What is the target? It is a PRC-barrel domain-containing protein from Methanobacteriaceae, and the sequence used here may be one domain of it.

Target sequence: MNAKKIKGMKVLDNNGIQIGKVSDLGIECEQFKIRNILISTGGIFSKKYFTVNIEEIDKIDSNMYLKSSKEEQNIAVPLEELKVSSPEGYFFKNFQNRIVKTNEEPLLGLIKDIVFNLKDDLAFDVVIEKLHGGPLGKPSFTASLEDFSNVDILMTLKLDKNEIKKRLKLSKHKMF

What is the starting design? It is a minibinder of 65 residues, built mainly from two helices.

Starting design: HRGEPMSEEKREQIREVIRQAYAELDRVLNSDIDLSDEEQEEARALSVSIFNLEEALAESDRLAQ

Backbone model:
């Protein structure tokens, strides 16, 4: 499940009532964990937001389905109120496009997406897109928390050029 | 989020990354007359990433004061 595919999904409560759309994912970027879902409501000029803990998600298919009812949700507030109360990097949007380096390359690529599975412990992998992909497009590969020697504003991979090359080959084979 | 300033070694690592990111941004913006959608998105992503790194350096400077 990719964060990019989930953004914009309709969110339905346990009675099938649409209560909003997915706006972003709340994450713990230093532990590579999903925490909650940011849900938007209202019109284009007056959007309000609330969060739902990831444990309250029943399933995700064409829509996101909650275990709870609309009446059990937090009150929707302007986005700025949630930003003030959220640490830097708390949402995937603030984690996206972080620079990834290695010991060999100070500018390897950017984080473009995260991948997770609700069945697991809600850990995610990151999708890294290399900056220099040539005329056929920029290649990408996935990495887990264990592949990083440092996880802060500057993401440092332990992987050497050969290990990255192997992952790029696997990603091209599996990407459709 | 951190209560301590970064080490000088870490700050220099960030400065080197910023220099390379600016060089890459300049290359993208000067590469042709019309930027593709992909090139425009790359330029935007690099600009945001540089800003975030510069803000982290500035915050570290404030903590070291």
């Amino acid at each position: 499940m990719n964060a990019k595919k989930i953004k914009g999904m309709k969110v339905l409560d346990n009675n099938g009532i649409q209560i909003g759309k997915v706006s972003d994912l709340g994450i713990e970027c230093e532990q590579f964990k999903i925490r909650n879902i940011l849900i938007s409501t209202g019109g284009i000029f007056s959007k309000k937001y609330f969060t739902v803990n990831i444990e309250e998600i029943d399933k995700i298919d064409s829509n996101m389905y909650l275990k709870s009812s609309k009446e059990e949700q937090n009150i929707a507030v302007p986005l700025e109120e949630l930003k003030v109360s959220s640490p830097e990097g708390y949402f995937f949007k603030n984690f996206q496009n972080r620079i990834v380096k290695t010991n060999e390359e100070p500018l390897l690529g950017l984080i473009k997406d995260i991948v997770f599975n609700l069945k697991d412990d809600l850990a995610f992998d990151v999708v890294i897109e290399k900056l220099h992909g040539g005329p056929l497009g920029k290649p990408s590969f996935t990495a887990s928390l264990e592949d990083f020697s440092n996880v802060d504003i500057l993401m440092t991979l332990k992987l050497d050029k050969n290990e990255i090359k192997k992952r790029l080959k696997l990603s091209k084979h599996k990407m459709f | 989020h951190r209560g301590e300033p970064m080490s000088e070694e870490k700050r220099e690592q960030i400065r080197e990354v910023i220099r390379q990111a600016y060089a890459e941004l300049d290359r993208v913006l000067n590469s042709d007359i019309d930027l593709s959608d992909e090139e425009q998105e790359e330029a935007r992503a690099l600009s945001v990433s540089i800003f975030n790194l510069e803000e982290a350096l500035a915050e570290s400077d404030r903590l070291a004061q």

How does it sit on the target? Helix 1 places Lys10 in a salt bridge with the target's Asp152, Val17 against Ile99, Pro106 and Leu154, Gln20 against Pro106 and Leu107, and Glu24 in a hydrogen bond with His132. Helix 2 lays Leu46 on Leu131, while Glu42 touches Leu131 and pairs with Lys138. Further along, Ser49 hydrogen-bonds to the backbone of Asn97 and rests on Ile99, and Leu53 and Ala56 cover Ile153. The site mixes greasy patches with charged and polar spots.

How are the answers known? They are computed, not measured: the structures are models, and each verdict on binding is read from a predicted interface. Each candidate is compared with the template, meaning the best design so far.

## Positions 2, 21, 38 and 49

If R2Y, A21S, E38Q and S49E were made together, would you call the result a stronger or weaker binder?

Neither; it is predicted to be comparable to before, so the starting design remains the template. At 49, in helix 2, serine's hydrogen bond to the backbone of Asn97 disappears, while the longer glutamate lies along Asn97, Arg98 and Ile99. Leu46 also loses its packing on Leu131. Residue 2 has no steady target contact either way, residue 21 still only grazes Ile99 and Leu107, and residue 38 shifts its light touch from Lys138 to Glu129. Perhaps small gains and losses cancel, but four changes at once cannot be separated.

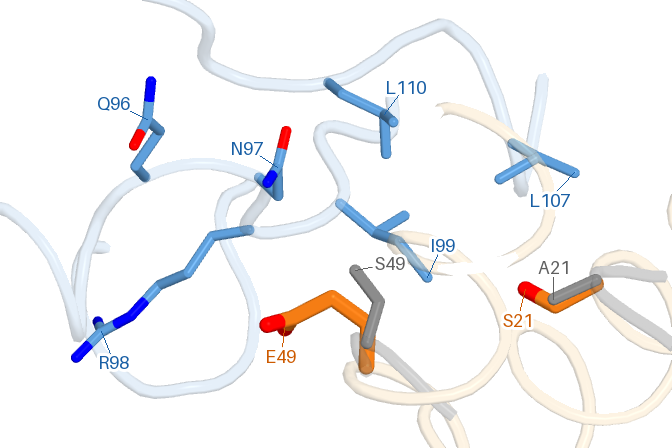
Close-up of S49E and A21S, with the old side chains in gray, the new ones in orange and target residues Gln96, Asn97, Arg98, Ile99, Leu107 and Leu110 in blue. Here and below, any dashes link polar atoms that lie close in one sampled model; the discussion ignores those that don't recur across predictions.

## Position 52

Is the N52Q variant worse at binding the target than the template?

No, it is predicted to be equivalent, and the template stays as it is. Asn52 lies on helix 2 and lightly touches the target's Ile153. Glutamine keeps that touch and adds an equally light one to Asn94. Both side chains end in the same amide, glutamine's being slightly longer, which probably explains why so little changes.

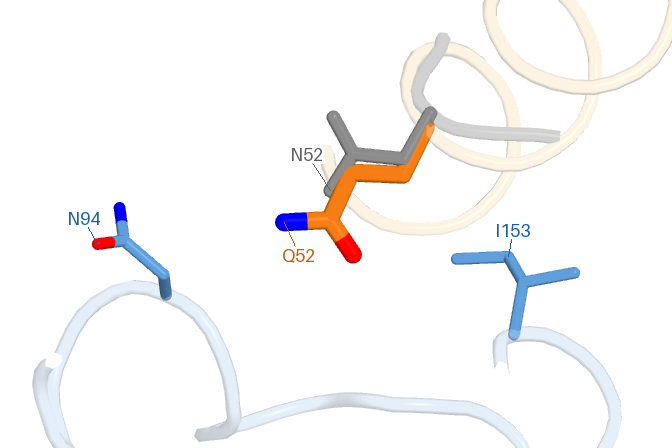
Close-up of N52Q beside target residues Asn94 and Ile153.

## Position 24

Where does the E24D variant stand relative to the template in terms of binding the target?

Behind it, by prediction, so the change is not kept. Glu24, on helix 1, hydrogen-bonds to the target's His132. Aspartate carries the same charge on a shorter side chain, and in the model it keeps that bond and even packs on the histidine. The contacts therefore do not explain the loss.

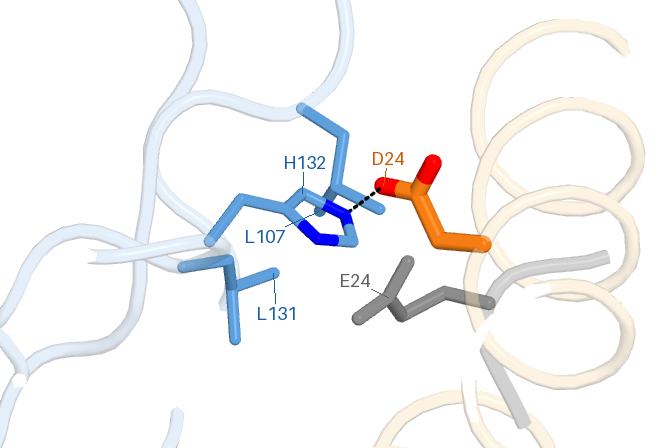
Close-up of E24D beside target residues Leu107, Leu131 and His132.

## Position 49

If S49G were made, would you call the result a stronger or weaker binder?

Stronger, by prediction, and the template now carries Gly49. The change gives up serine's hydrogen bond to the backbone of Asn97 and leaves only slight contact with Asn97 and Ile99. Around it, however, Ala21 now packs on Leu107, Val48 on Asn97 and Asn52 on Ile153, although Leu46 loses Leu131. Glycine has no side chain, so the likely benefit is room for its neighbors to settle against the target.

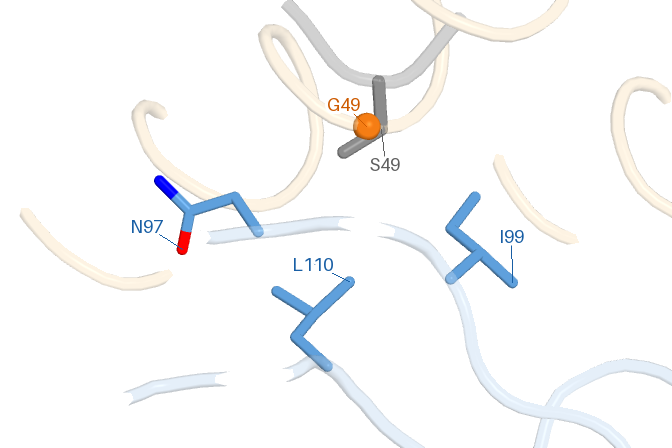
Close-up of S49G beside target residues Asn97, Ile99 and Leu110.

## Positions 17 and 45

Is the variant with V17A and A45G worse at binding the target than the template?

No, it is predicted to be better, and both changes join the template. On helix 1, the smaller Ala17 keeps Leu154 but lets go of Ile99 and Pro106. On helix 2, Gly45 grazes Asn97, Leu110 and Lys112 just as Ala45 did. The gains are nearby: Ile14 packs on Leu154, Glu16 on Pro106 and Glu38 on Lys138, while Ala21 loses Leu107. Less bulk may let the helices fit more snugly, but the pair cannot be split into separate credits.

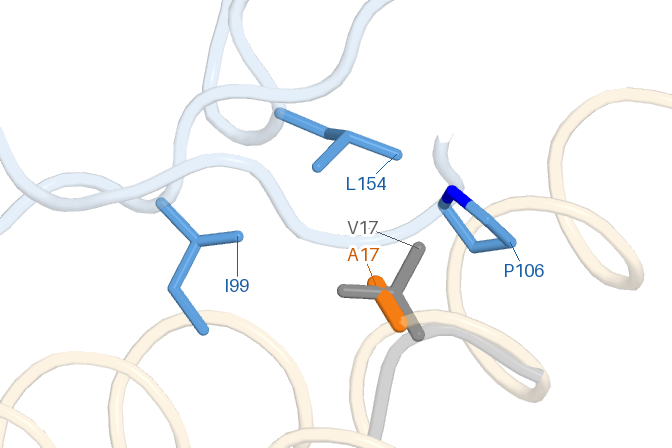
Close-up of V17A beside target residues Ile99, Pro106 and Leu154.

## Positions 10, 24, 39 and 52

Where does the variant with K10R, E24F, E39Q and N52Q stand relative to the template in terms of binding the target?

Ahead of it, by prediction, and all four changes are carried forward. Arg10 keeps the salt bridge with Asp152, adds a hydrogen bond to the backbone of Leu154 and packs on that leucine. Phe24 trades glutamate's hydrogen bond with His132 for packing on Leu131, His132 and Gly133. Gln39, where glutamate made no steady contact, hydrogen-bonds to the backbone of Gly133 and lies on Gly134 and Pro135. Gln52 keeps Ile153. Ser36, in the loop between the helices, now reaches Pro135, and Glu42 bonds to the backbone of His132, though Arg27 loses its bond to His132. The broader contact probably helps, but no single change can claim the gain.

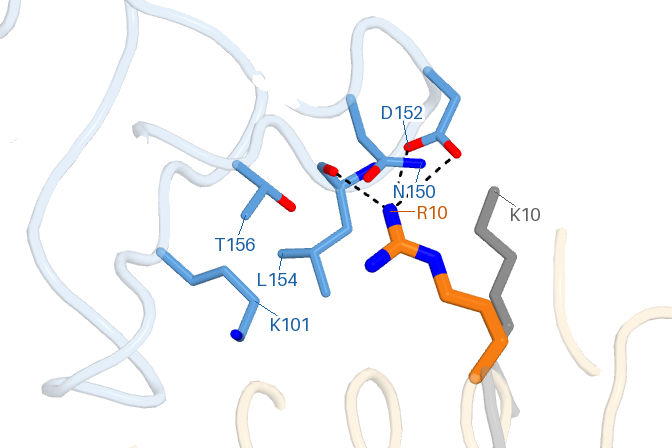
Close-up of K10R beside target residues Lys101, Asn150, Asp152, Leu154 and Thr156.

## Positions 10, 17, 21 and 38

If R10K, A17Y, A21I and E38L were made together, would you call the result a stronger or weaker binder?

Weaker, and by a large margin in the prediction; the template is unchanged. Lys10 holds the salt bridge with Asp152 but loses arginine's contacts with Leu154. Tyr17 and Ile21 gain packing on Ile99, among other residues, and Leu38 still leans on Lys138. Meanwhile Glu16 loses Pro106, and Gln20 loses both Pro106 and Leu107. The added bulk on helix 1 may push its neighbors off the surface, though the blame cannot be divided among the four.

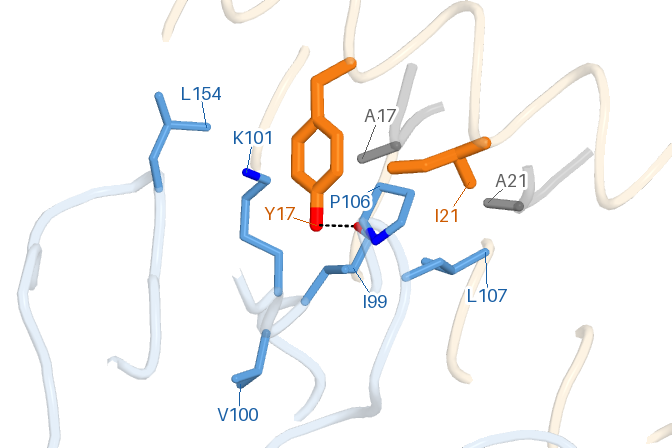
Close-up of A17Y and A21I beside target residues Ile99, Val100, Lys101, Pro106, Leu107 and Leu154.

## Positions 22, 26, 48 and 52

Is the variant with Y22F, D26N, V48I and Q52N worse at binding the target than the template?

Yes, it is predicted to be far worse, and nothing is carried over. The model does not settle on a trustworthy placement, so there are no new contacts to read. In the template, Tyr22 and Asp26 have no steady target contact, Val48 packs on Asn97 and Gln52 on Ile153. These are all modest substitutions, and nothing in the old contacts explains so large a drop.

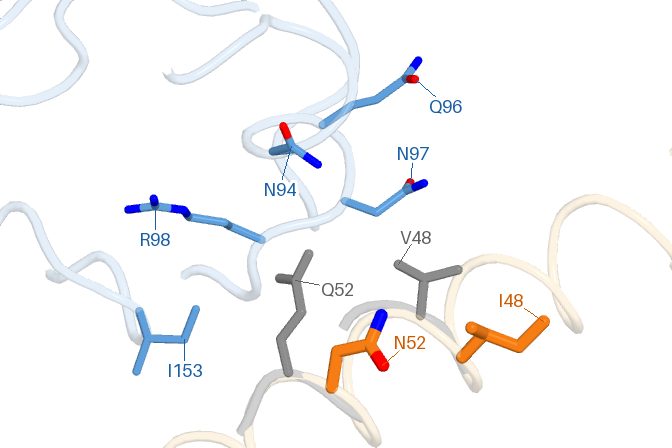
Close-up of Q52N and V48I, with the variant laid onto the earlier design's pose, beside target residues Asn94, Gln96, Asn97, Arg98 and Ile153.

## Position 46

Where does the L46A variant stand relative to the template in terms of binding the target?

Far behind it, by prediction, so Leu46 stays. In the template this helix 2 leucine packs on three greasy target residues: Ile99, Leu110 and Leu131. With alanine, the model no longer offers a reliable pose. Alanine is too small to fill the same space, and the loss of that greasy contact is the likely reason. As the only change made, it points directly at this position.

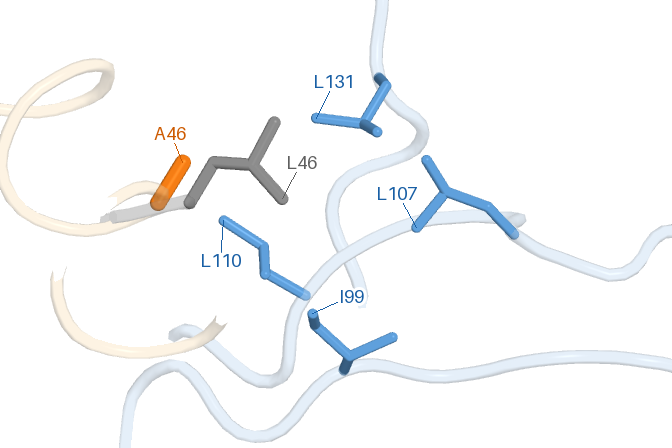
Close-up of L46A, with the variant laid onto the earlier design's pose, beside target residues Ile99, Leu107, Leu110 and Leu131.

## Positions 38 and 56

If E38L and A56S were made together, would you call the result a stronger or weaker binder?

Much weaker, by prediction, and the template stands. Glu38 packs on the target's Lys138 and Ala56 on Ile153, both from helix 2. The candidate has no dependable pose to compare. Leucine gives up a negative charge beside a lysine, and serine puts a polar group against an isoleucine; either could hurt, and the pair does not say which matters.

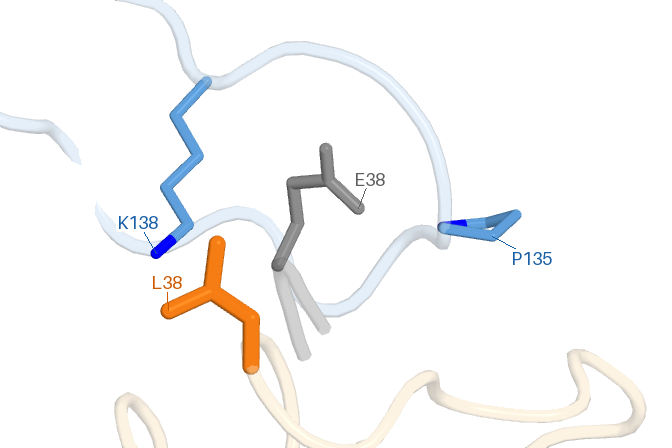
Close-up of E38L, with the variant laid onto the earlier design's pose, beside target residues Pro135 and Lys138.

## Positions 21, 39, 45 and 49

Is the variant with A21L, Q39D, G45A and G49A worse at binding the target than the template?

Yes, far worse in the prediction, and the template keeps its residues. Leu21 packs on Ile99 and Leu107, Ala45 on Asn97 and Ala49 on Ile99, so three positions touch more than before. Asp39, however, swaps glutamine's contacts with Gly133, Gly134 and Pro135 for a salt bridge with Lys138. Ser36 loses Pro135, and Phe24 loses Gly133. The added bulk may disturb the fit elsewhere, but the four changes remain tangled.

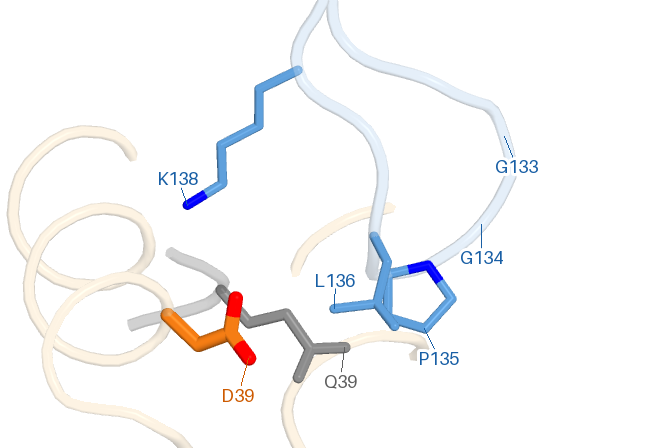
Close-up of Q39D beside target residues Gly133, Gly134, Pro135, Leu136 and Lys138.

## Positions 17, 24, 42 and 46

Where does the variant with A17I, F24E, E42M and L46I stand relative to the template in terms of binding the target?

Behind it, by prediction, and none of the changes is kept. Ile17 packs on Ile99 and Lys101. Glu24 only brushes Leu107 and His132, where phenylalanine covered Leu131, His132 and Gly133. Met42 rests on Lys138 but loses glutamate's hydrogen bonds to the backbone of His132 and Gly133. Ile46 holds Leu131 but not Ile99 or Leu110. The shrinking contact around Leu131 and His132 probably contributes, without singling out one change.

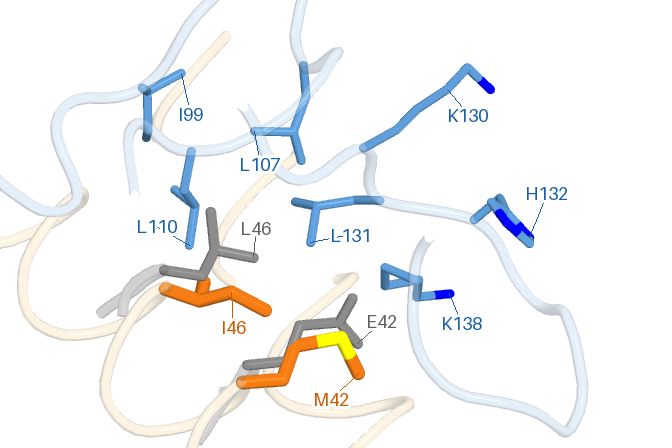
Close-up of E42M and L46I beside target residues Ile99, Leu107, Leu110, Lys130, Leu131, His132 and Lys138.

## Positions 6, 8, 24 and 52

If M6L, E8P, F24R and Q52N were made together, would you call the result a stronger or weaker binder?

Much weaker, by prediction; the template is untouched. No believable pose emerges. Met6 and Glu8 have no steady target contact in the template, whereas Phe24 packs on Leu131, His132 and Gly133, and Gln52 on Ile153. Replacing an aromatic ring with a charged arginine is one plausible cause. Proline at 8, within helix 1, is another, since proline often disrupts helices.

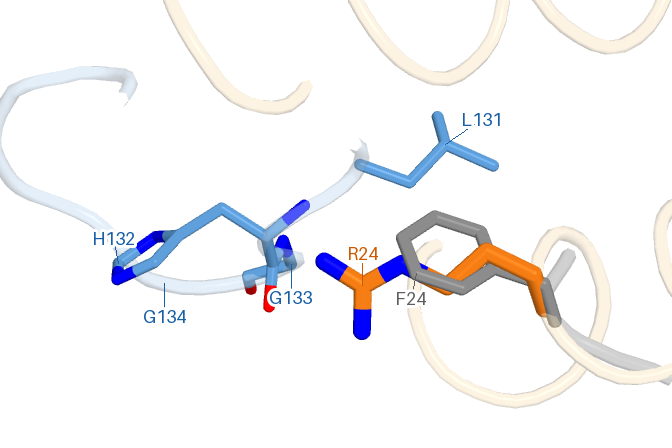
Close-up of F24R, with the variant laid onto the earlier design's pose, beside target residues Leu131, His132, Gly133 and Gly134.

## Positions 10, 39, 42 and 46

Is the variant with R10T, Q39R, E42S and L46V worse at binding the target than the template?

Yes, it is predicted to be far worse, and the template holds. Thr10 has no charge to pair with Asp152 and makes no steady contact. Arg39 loses the Gly133 to Pro135 stretch. Ser42 keeps only a hydrogen bond to Lys138, and Val46 gives up Ile99 while retaining Leu110 and Leu131. Several anchors weaken together, which probably accounts for the size of the drop, though not for each change's share.

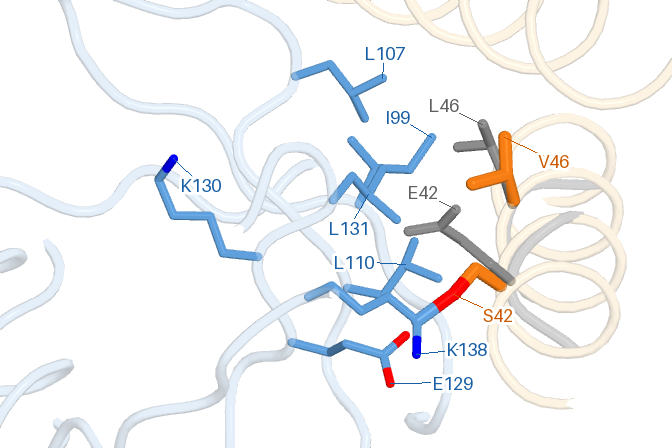
Close-up of E42S and L46V beside target residues Ile99, Leu107, Leu110, Glu129, Lys130, Leu131 and Lys138.

## Position 48

Where does the V48I variant stand relative to the template in terms of binding the target?

Level with it, by prediction, so the template keeps Val48. Both side chains pack on the target's Asn97 from helix 2. They are greasy, branched and close in size, which likely explains the tie. It also suggests that V48I alone is not what sinks the earlier group containing it.

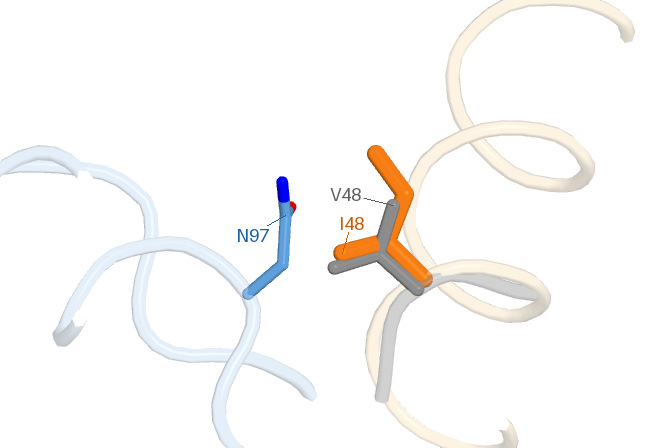
Close-up of V48I beside target residue Asn97.

## Positions 20 and 41

If Q20E and E41D were made together, would you call the result a stronger or weaker binder?

Neither; the prediction is comparable to before, and the template does not change. Glu20 packs on Pro106 and Leu107 just as glutamine does. Asp41 keeps the salt bridge with Lys112 and adds one with Lys138, but its negative charge also sits near the target's Glu129. That gain and that cost may roughly balance.

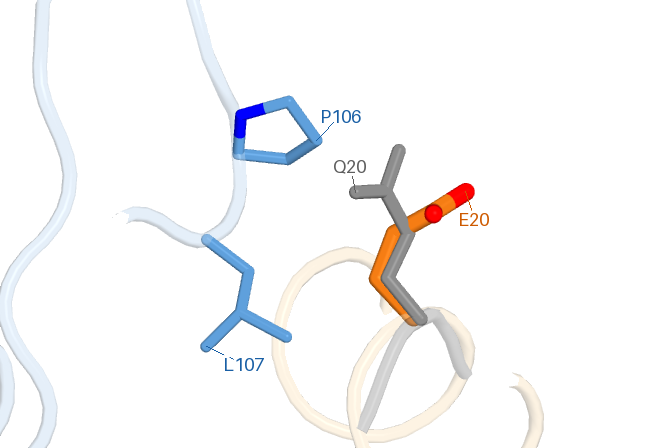
Close-up of Q20E beside target residues Pro106 and Leu107.

## Positions 16 and 41

Is the variant with E16P and E41D worse at binding the target than the template?

Yes, far worse in the prediction, and neither change is adopted. Pro16 still packs on Pro106. Asp41 pairs with Lys138 but loses Lys112, and Ser36 and Gln39 both lose Pro135. Since E41D is tolerated alongside Q20E, suspicion falls on E16P: proline in the middle of helix 1 probably disturbs the helix.

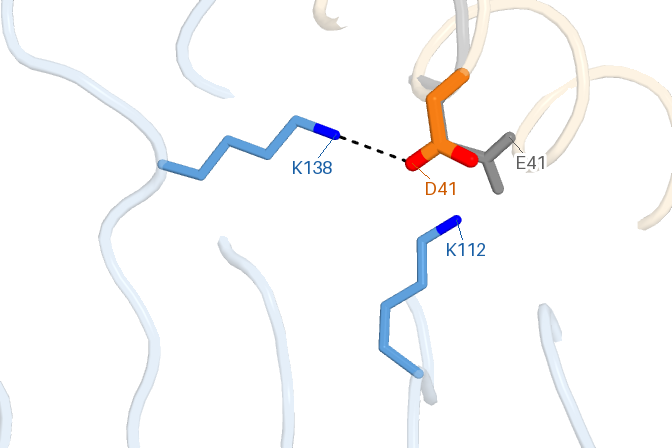
Close-up of E41D beside target residues Lys112 and Lys138.

## The best design

Which design finishes ahead? It is the one that gains K10R, E24F, E39Q and N52Q on top of S49G, V17A and A45G. It is predicted to bind far better than the starting design, with a confidently modelled interface.

Final design: HRGEPMSEERREQIREAIRQAYAFLDRVLNSDIDLSDEQQEEARGLSVGIFQLEEALAESDRLAQ

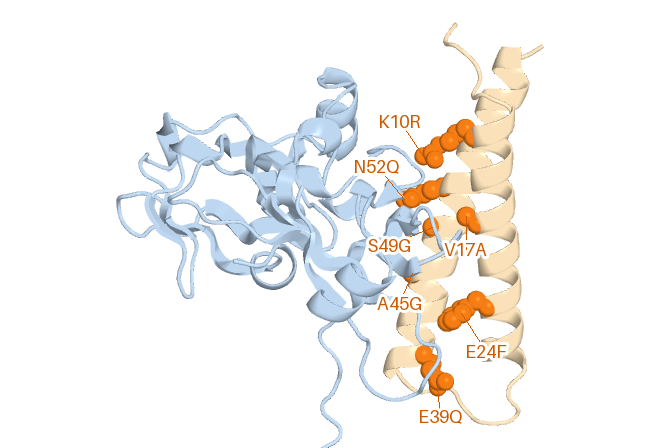
The whole final complex, with the target in pale blue, the binder in pale orange and the side chains that differ from the start as orange spheres.

## What does this target want from a binder?

Which positions carry the greasy contact? The predictions favor leucine at 46, facing Ile99, Leu110 and Leu131; alanine alone is very costly, and isoleucine and valine appear only in losing groups. They also favor phenylalanine at 24, against Leu131 and His132, though it arrives in company. Leu53 and Ala56 cover Ile153, with Leu53 never varied.

Where does charge or polarity help? A positive residue at 10 suits Asp152, and arginine also reaches Leu154. Glutamine at 39 and glutamate at 42 meet the backbone around Gly133 and His132. Acids at 38 and 41 sit near Lys138 and Lys112.

Where is small better? Glycine at 49 helps on its own. Glycine at 45 and alanine at 17 help as a pair, and larger residues at 17, 21, 45 and 49 turn up only in losing groups, apart from the early, neutral group with S49E and A21S.

What should be avoided? Shrinking Leu46, most clearly, and probably placing proline within helix 1. Swaps between close relatives, such as valine and isoleucine at 48, appear to matter little.